The surface covered by this nanobody is a largely helical patch on an HNH endonuclease family protein from Dietzia. Tryptophan, leucine and alanine side chains give the patch a hydrophobic character, with arginines, aspartates and a short strand nearby.

Target sequence: MDRSAAGCEVSTGILVDPYTGRLVDAGVTGVRGIHVDHIYPLAAAWDLGAWRWRPERRAAFANDVDRNLLAVIGSVNSAKGDATPEDWMPPDVARHCFYAARYLTAAIAYGLPVTNADHQVLAKAVSRCPVGD

Starting nanobody: QVQLQESGGGSVQAGGSLTLSCAASGYTFSLSHMGWFRQAPGKENEGVAAISRGGDITTYADSVKGRFTISRDNAKDTVYLRMNSLKPEDTAIYYCASIIIDSSGSDYSEYWGQGTQVTVSS

Predicted structure:
Amino acid sequence: MDRSAAGCEVSTGILVDPYTGRLVDAGVTGVRGIHVDHIYPLAAAWDLGAWRWRPERRAAFANDVDRNLLAVIGSVNSAKGDATPEDWMPPDVARHCFYAARYLTAAIAYGLPVTNADHQVLAKAVSRCPVGD
Amino acid sequence: QVQLQESGGGSVQAGGSLTLSCAASGYTFSLSHMGWFRQAPGKENEGVAAISRGGDITTYADSVKGRFTISRDNAKDTVYLRMNSLKPEDTAIYYCASIIIDSSGSDYSEYWGQGTQVTVSS
């Protein structure tokens, strides 16, 4: 398994998990408990249009640290898998605004679609965002 | 090692039909998302059709929609492209490609077959 292909290295240190808000010390628990998540899942992207892209663009999407990658608790990442918002949202509702904003930003940047069902979930999550966010 | 082998190409008159097959080996086929691509003489490679790992999501290029059907048989580790109402502009080398995404969704790999020639004469 080659984590360097995802354009993100997980190192020792403190992580506040963006999906749960839990604090994890990688120096105590080991870096294997921290995964790199693709916010807009790679499988969903392929199925919904990225198969049309040149391989170089797919690689750019897969390694886009700024737009589509997060370091997260491994068990939370495994529960998400390749699910889109219709089927999975972060367990902590306080994180839903953040997740929806990041998901939509990645989709817009790469011209990827959002299904009607996903859009309904994401719109509800955005409605929870603080004013001026 | 991952291998993809296309077959079923050949020559056909316009309006005819062909079915391409792509046999996969060296990995757990049911975890892969598959696509068919083609390259006509003097043209760039273009996507033709794609299918999700479960087969429940299929997508097509506008130029083939309604004429081509992608399908897969996970018991035989094979993906198919049924091509009906073929036109001379469908003449190309057809490739299958696979992306394999690990169970965490963190890593992926792309693999390509060697290609099979389809020639459609008017």

Residues are numbered sequentially along each chain, not by an antibody scheme. All structures and binding changes were computed rather than measured.

In the starting model, the nanobody's CDR1, CDR2 and framework gathered around target Trp46 and Trp51. CDR3 covered target Leu42 and reached the strand at Val36 and His38.

## Step 1: I99R/Y108D

Our model suggested that I99R/Y108D severely hindered recognition of the target. In CDR3, Ile99 had rested on target Trp46, while Tyr108 lay against target Leu42 and Ala62 and hydrogen-bonded to the Ala59 backbone. The variant could not be placed reliably, perhaps because charges suit this hydrophobic surface poorly.

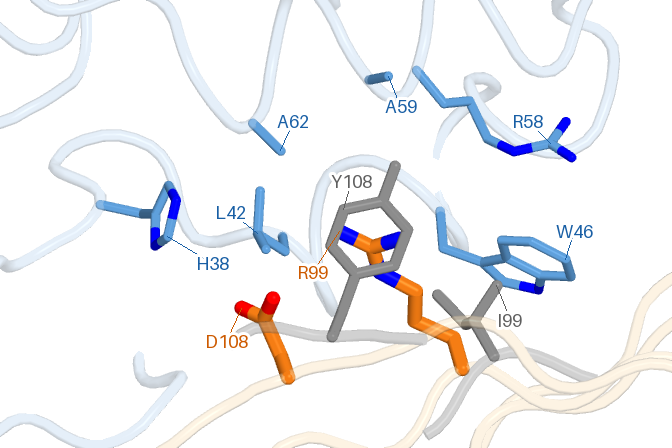
Y108D/I99R, with old side chains in gray, new ones in orange and target residues, including Leu42, Trp46 and Ala62, in blue. Each close-up shows one of several predicted models, with close polar atoms joined by dashes; some don't hold up in repeat predictions, and the text doesn't count them.

## Step 2: D102S/D107S

The D102S/D107S variant was predicted to bind about as well as the starting design. Neither CDR3 aspartate had held a steady contact, which may explain the tolerance. Ser107 grazed target Leu42 and binder Ser104 settled against target His35, but the starting design was retained.

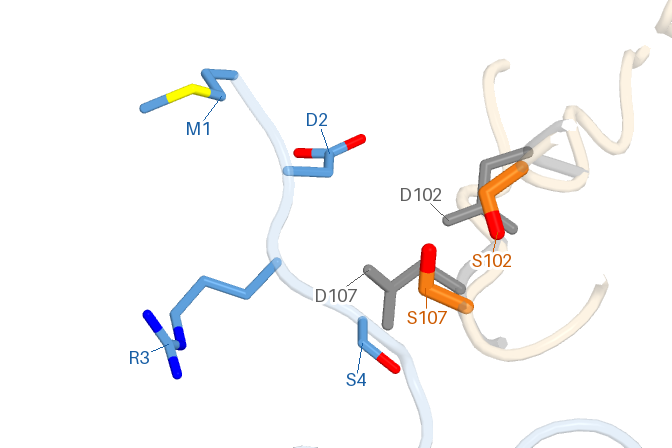
D107S/D102S, shown with target Met1, Asp2, Arg3 and Ser4.

## Step 3: A50L/S52D

Predicted binding strength for A50L/S52D was far lower than for the starting design. In CDR2, Ala50 had sat against target Trp51, and Ser52 had brushed target Asp47. No dependable pose emerged, so crowding by leucine and repulsion between aspartates remained only possibilities.

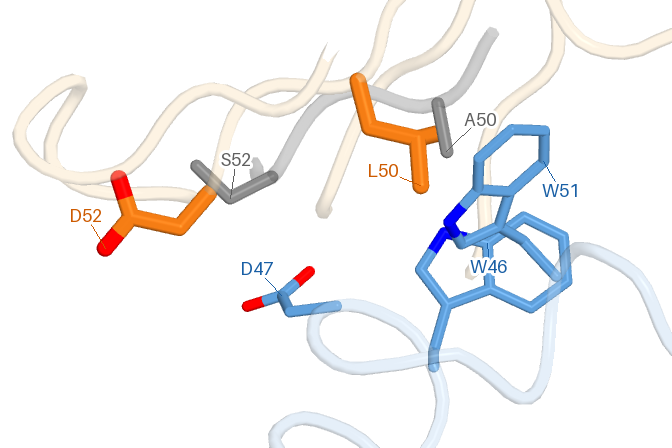
A50L/S52D, shown with target Trp46, Asp47 and Trp51.

## Step 4: R53N/I100V

The model suggested that R53N/I100V enhanced recognition of the target. Arg53 in CDR2 had formed a salt bridge with target Asp82, which the shorter, neutral asparagine scarcely reached. CDR3 position 100 had no steady contact before or after. Elsewhere, binder Met34 gained a backbone hydrogen bond to target Trp46, hinting at a subtle repositioning, although neither substitution could be credited alone. Both were carried forward in the best design so far.

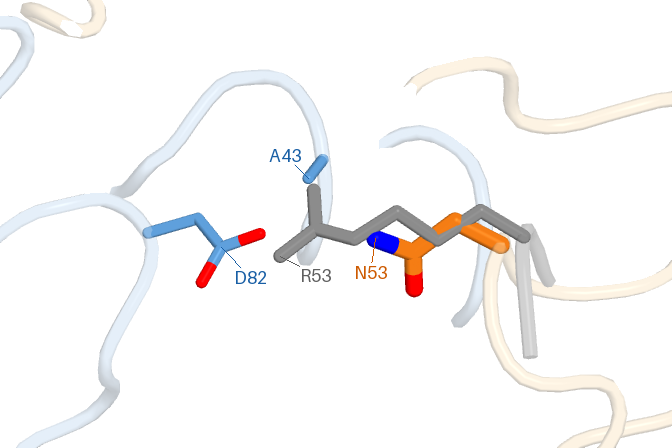
R53N, shown with target Ala43 and Asp82.

## Step 5: I51R/S106H

For I51R/S106H, the prediction was much weaker binding than for the step 4 design. Ile51 in CDR2 had lightly touched target Trp46 and Asp47, and Ser106 in CDR3 had hydrogen-bonded to the target's Val36 backbone. The larger replacements may have disturbed these loops, but there was no trustworthy complex to inspect.

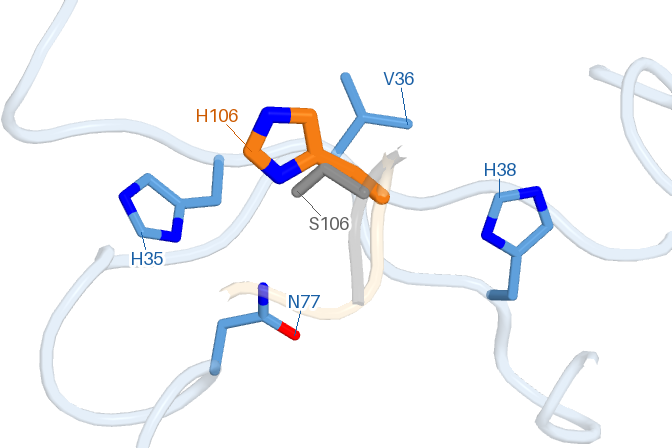
S106H, shown with target His35, Val36, His38 and Asn77.

## Step 6: N53K/E110M

Computed binding strength for N53K/E110M fell far below that of the best design so far. Binder Asn53 had only skimmed target Asp82, whereas Glu110 in CDR3 had formed a salt bridge with target Arg58. The new pose was uncertain, but uncharged methionine cannot make that bridge, a plausible cost.

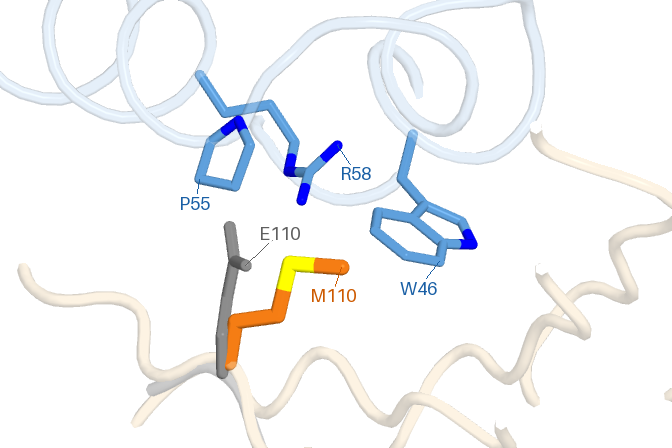
E110M, overlaid on the earlier design's pose, with target Trp46, Pro55 and Arg58.

## Step 7: I51G/I99Q

Modelling indicated that I51G/I99Q greatly impaired recognition. Both binder isoleucines had bordered target Trp46, Ile99 closely and Ile51 marginally. No clear binding mode was found. Glycine may have loosened the base of CDR2, or polar glutamine may have covered the tryptophan poorly.

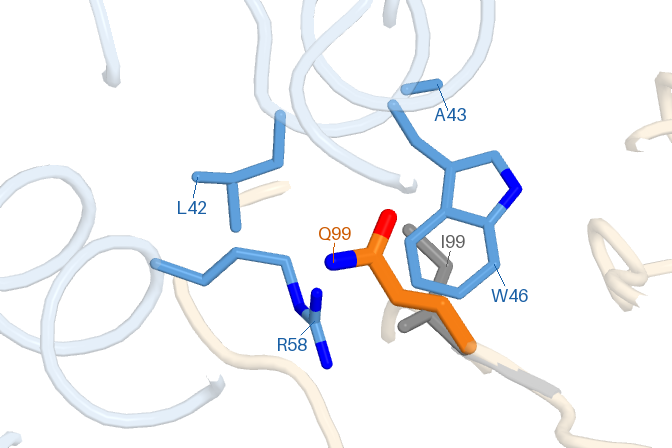
I99Q, shown with target Leu42, Ala43, Trp46 and Arg58.

## Step 8: G35L/I51H

The G35L/I51H variant was expected to bind far worse than the best design so far. Gly35 in CDR1 and Ile51 in CDR2 had made only glancing contact around target Trp46, and the variant had no convincing pose. Such light contacts did not explain the loss, although leucine may have lacked room at a glycine site.

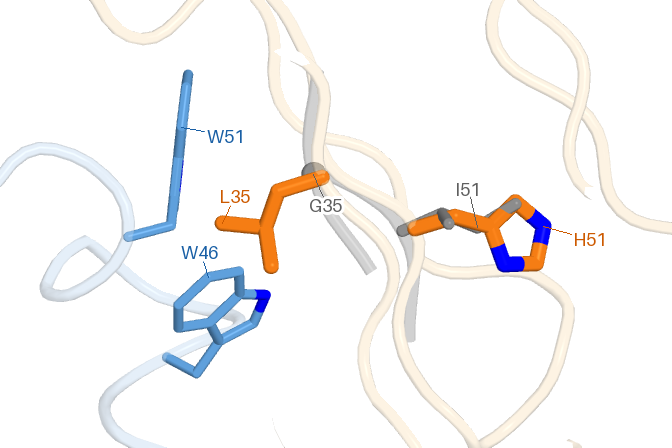
G35L/I51H, overlaid on the earlier design's pose, with target Trp46 and Trp51.

## Step 9: I51Y/S52N

Modelled affinity for I51Y/S52N was much lower than for the best design so far. Both original CDR2 residues had lain just within reach of target Asp47, and the variant's placement was unresolved. Position 51 usually faces a nanobody's core, so disturbed internal packing could account for the results with arginine, glycine, histidine and tyrosine, though none was tested alone.

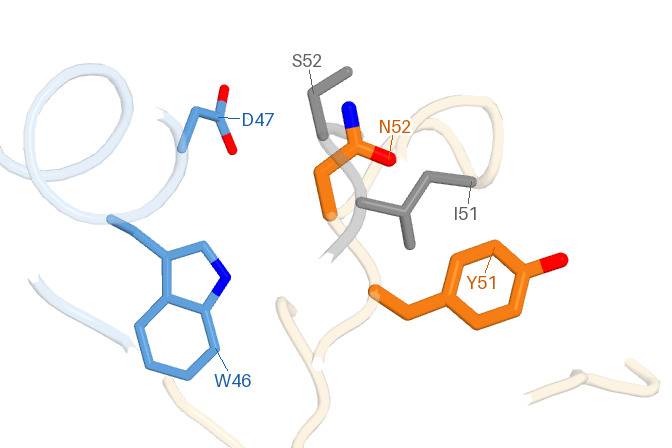
I51Y/S52N, shown with target Trp46 and Asp47.

## Step 10: S104H/E110Q

Our model suggested that S104H/E110Q strongly hindered recognition. Binder Ser104 had made a backbone hydrogen bond to target Asn77, and binder Glu110 had paired with target Arg58. Glutamine keeps glutamate's shape without its charge, so the salt bridge was again a suspect, though no reliable structure was available to check.

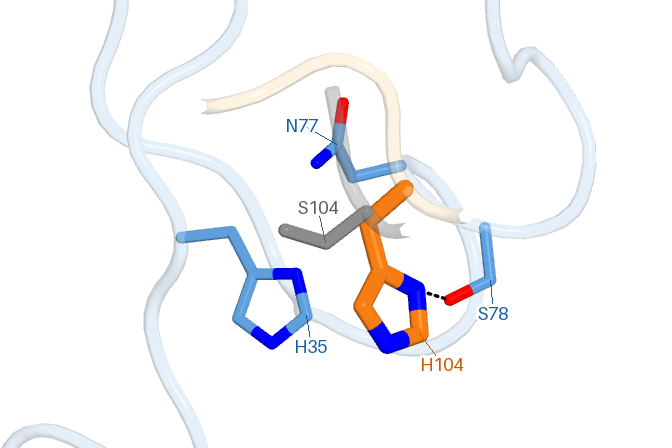
S104H, shown with target His35, Asn77 and Ser78.

## Step 11: I99Y/S104D

For I99Y/S104D, the prediction was better binding than for the step 4 design. Binder Ile99 had packed against target Trp46, and the broader tyrosine ring reached Leu42 as well. Binder Asp104 kept the backbone hydrogen bond to target Asn77, while binder Ser106 lost its bond to target Val36. Wider hydrophobic coverage may have helped, but the aspartate's contribution could not be separated. This variant became the best design so far.

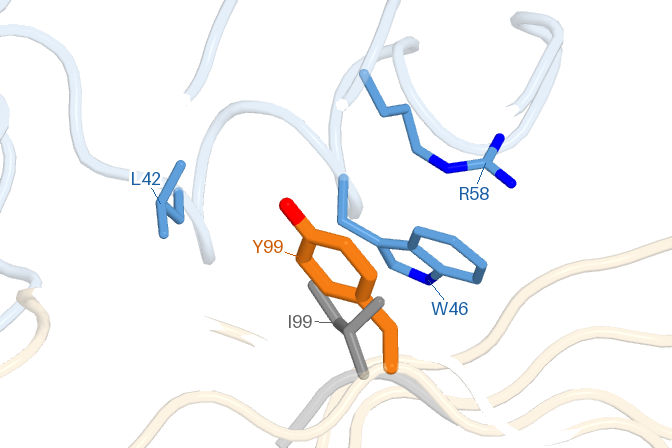
I99Y, shown with target Leu42, Trp46 and Arg58.

## Step 12: A50I/S106N

Predicted binding strength for A50I/S106N was far below that of the step 11 design. Binder Ile50 contacted target Trp46 in addition to Trp51. Binder Asn106 hydrogen-bonded to target Asn77, where serine had merely brushed Val36 and His38. However, binder Thr59 lost its hydrogen bond to target Trp51. As in step 3, bulk at position 50 may have spoiled the fit around that tryptophan.

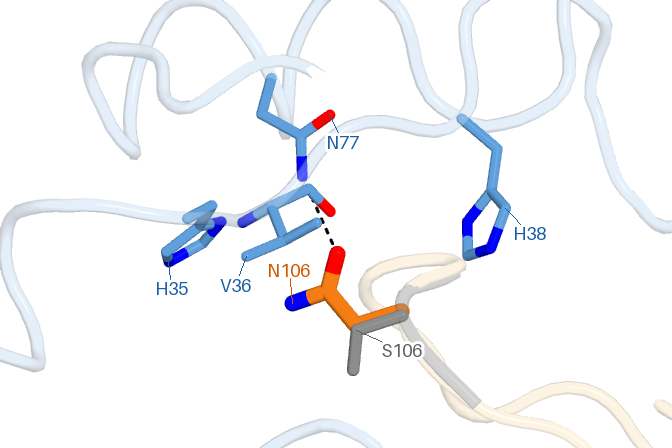
S106N, shown with target His35, Val36, His38 and Asn77.

## Step 13: H33T/Y108W

The model indicated that H33T/Y108W sharply reduced recognition. His33 in CDR1 had lain against target Ala43 and Trp46 and hydrogen-bonded to Asp47. Binder Tyr108 had likewise combined packing with a hydrogen bond, to the target's Ala59 backbone. The variant lacked a credible pose; threonine may have been too short, and tryptophan has no hydroxyl to offer.

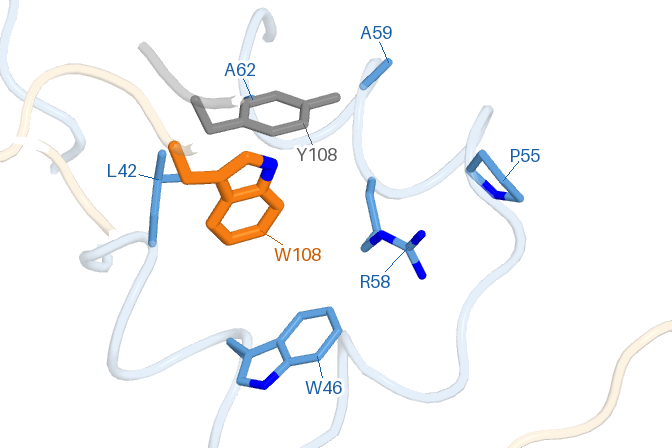
Y108W, shown with target Leu42, Ala59 and Ala62.

## Step 14: N53S/Y99G

The N53S/Y99G variant was predicted to bind far more weakly than the best design so far. Binder Asn53 by now had no lasting contact, whereas Tyr99 spanned target Leu42 and Trp46. Removing that ring seemed the likelier cause, although the variant could not be positioned with confidence.

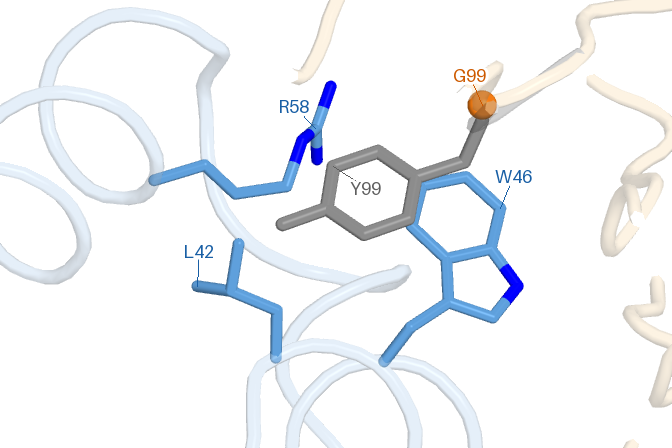
Y99G, overlaid on the earlier design's pose, with target Leu42, Trp46 and Arg58.

## Step 15: T59R/E110W

Computed affinity for T59R/E110W was much lower than for the best design so far. Thr59 in CDR2 had both packed against and hydrogen-bonded to target Trp51, and binder Glu110 had paired with target Arg58. No settled pose resulted. Losing either interaction, or adding positive charge near an arginine-rich surface, could have been responsible.

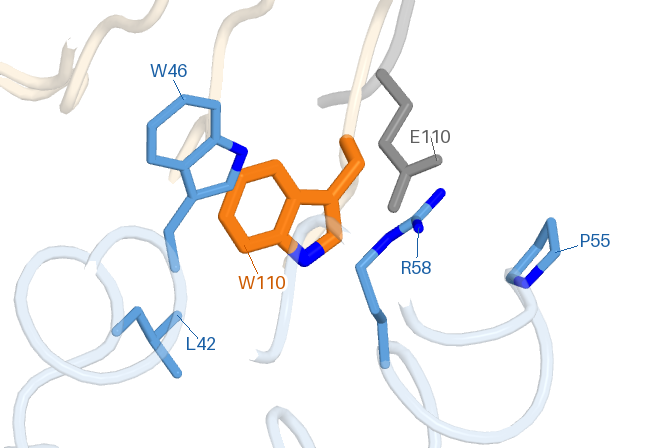
E110W, shown with target Leu42, Trp46, Pro55 and Arg58.

## Step 16: D104P/S106H

Our model suggested that D104P/S106H hindered recognition, though less drastically than the preceding pair. Both new CDR3 side chains leaned on target His35, His106 restored a hydrogen bond to the target's Val36 backbone, and binder His33 gained packing against target Asp47. However, the backbone hydrogen bonds from binder positions 104 and 105 to target Asn77 and His38 disappeared. Proline's constrained backbone may have reshaped the loop tip.

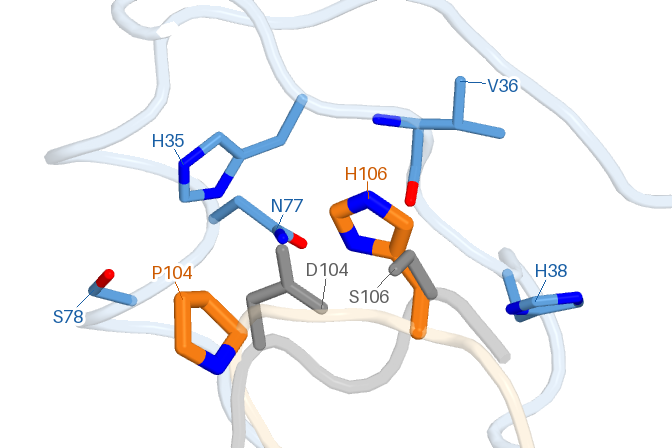
S106H/D104P, shown with target His35, Val36, His38 and Asn77.

## Step 17: T59I/Y99F

For T59I/Y99F, the prediction was far poorer binding than for the best design so far. Each substitution removed a binder hydroxyl, and the resulting pose was indeterminate. Phenylalanine could in principle still cover target Leu42 and Trp46, whereas isoleucine's side chain cannot hydrogen-bond to target Trp51. That pointed toward position 59 without excluding a role for the tyrosine hydroxyl.

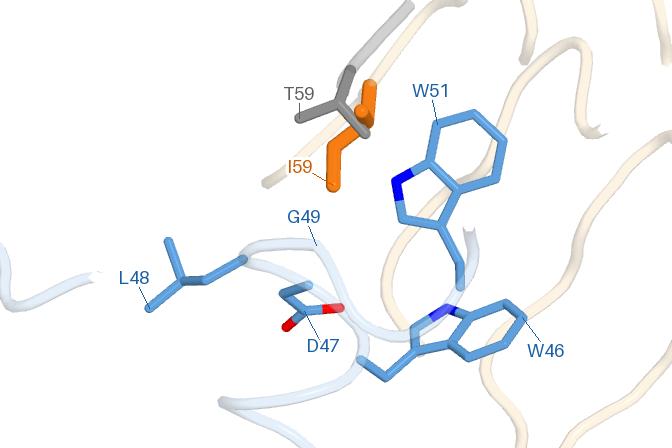
T59I, shown with target Trp46, Asp47 and Trp51.

## What the target favors

The best design overall came from step 11 and carried R53N/I99Y/I100V/S104D. It was predicted to bind far better than the starting nanobody, with moderate confidence in the modelled interface.

Final nanobody: QVQLQESGGGSVQAGGSLTLSCAASGYTFSLSHMGWFRQAPGKENEGVAAISNGGDITTYADSVKGRFTISRDNAKDTVYLRMNSLKPEDTAIYYCASYVIDSDGSDYSEYWGQGTQVTVSS

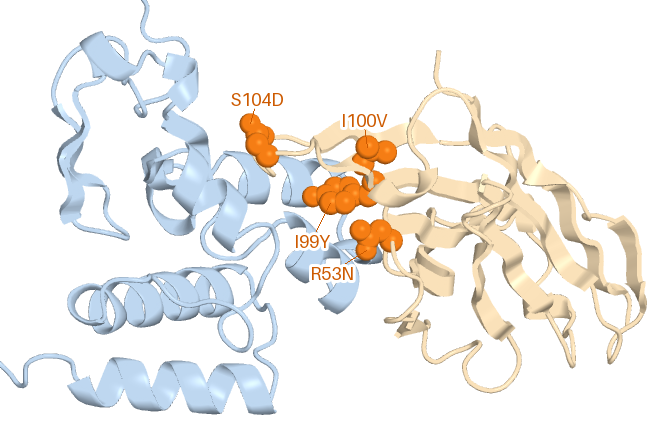
The final complex, with the target in pale blue, the binder in pale orange and the R53N/I99Y/I100V/S104D side chains as orange spheres.

The predictions favored close hydrophobic coverage of target Leu42, Ala43, Trp46 and Trp51. The binder supplied it through rings at His33, Phe37, Tyr99 and Tyr108, an aliphatic Ile101, a small Ala50 and a hydrogen-bonding Thr59. Around this center, the binder's acidic Glu44 and Glu110 paired with target Arg54 and Arg58, and binder Tyr60, Asp104 and Gly105 made backbone hydrogen bonds to target Arg52, Asn77 and His38.

Because substitutions came in pairs, the cautions for individual binder positions are inferences. The predictions disfavored enlarging Gly35 or Ala50, replacing Ile51, removing the charge at 110, or giving up hydrogen bonds at 33, 59 and 108. They also disfavored arginine, glutamine or glycine at 99 and proline at 104. Added contacts brought no predicted benefit when they came at the expense of the hydrogen bonds to target Trp51, or to His38 and Asn77.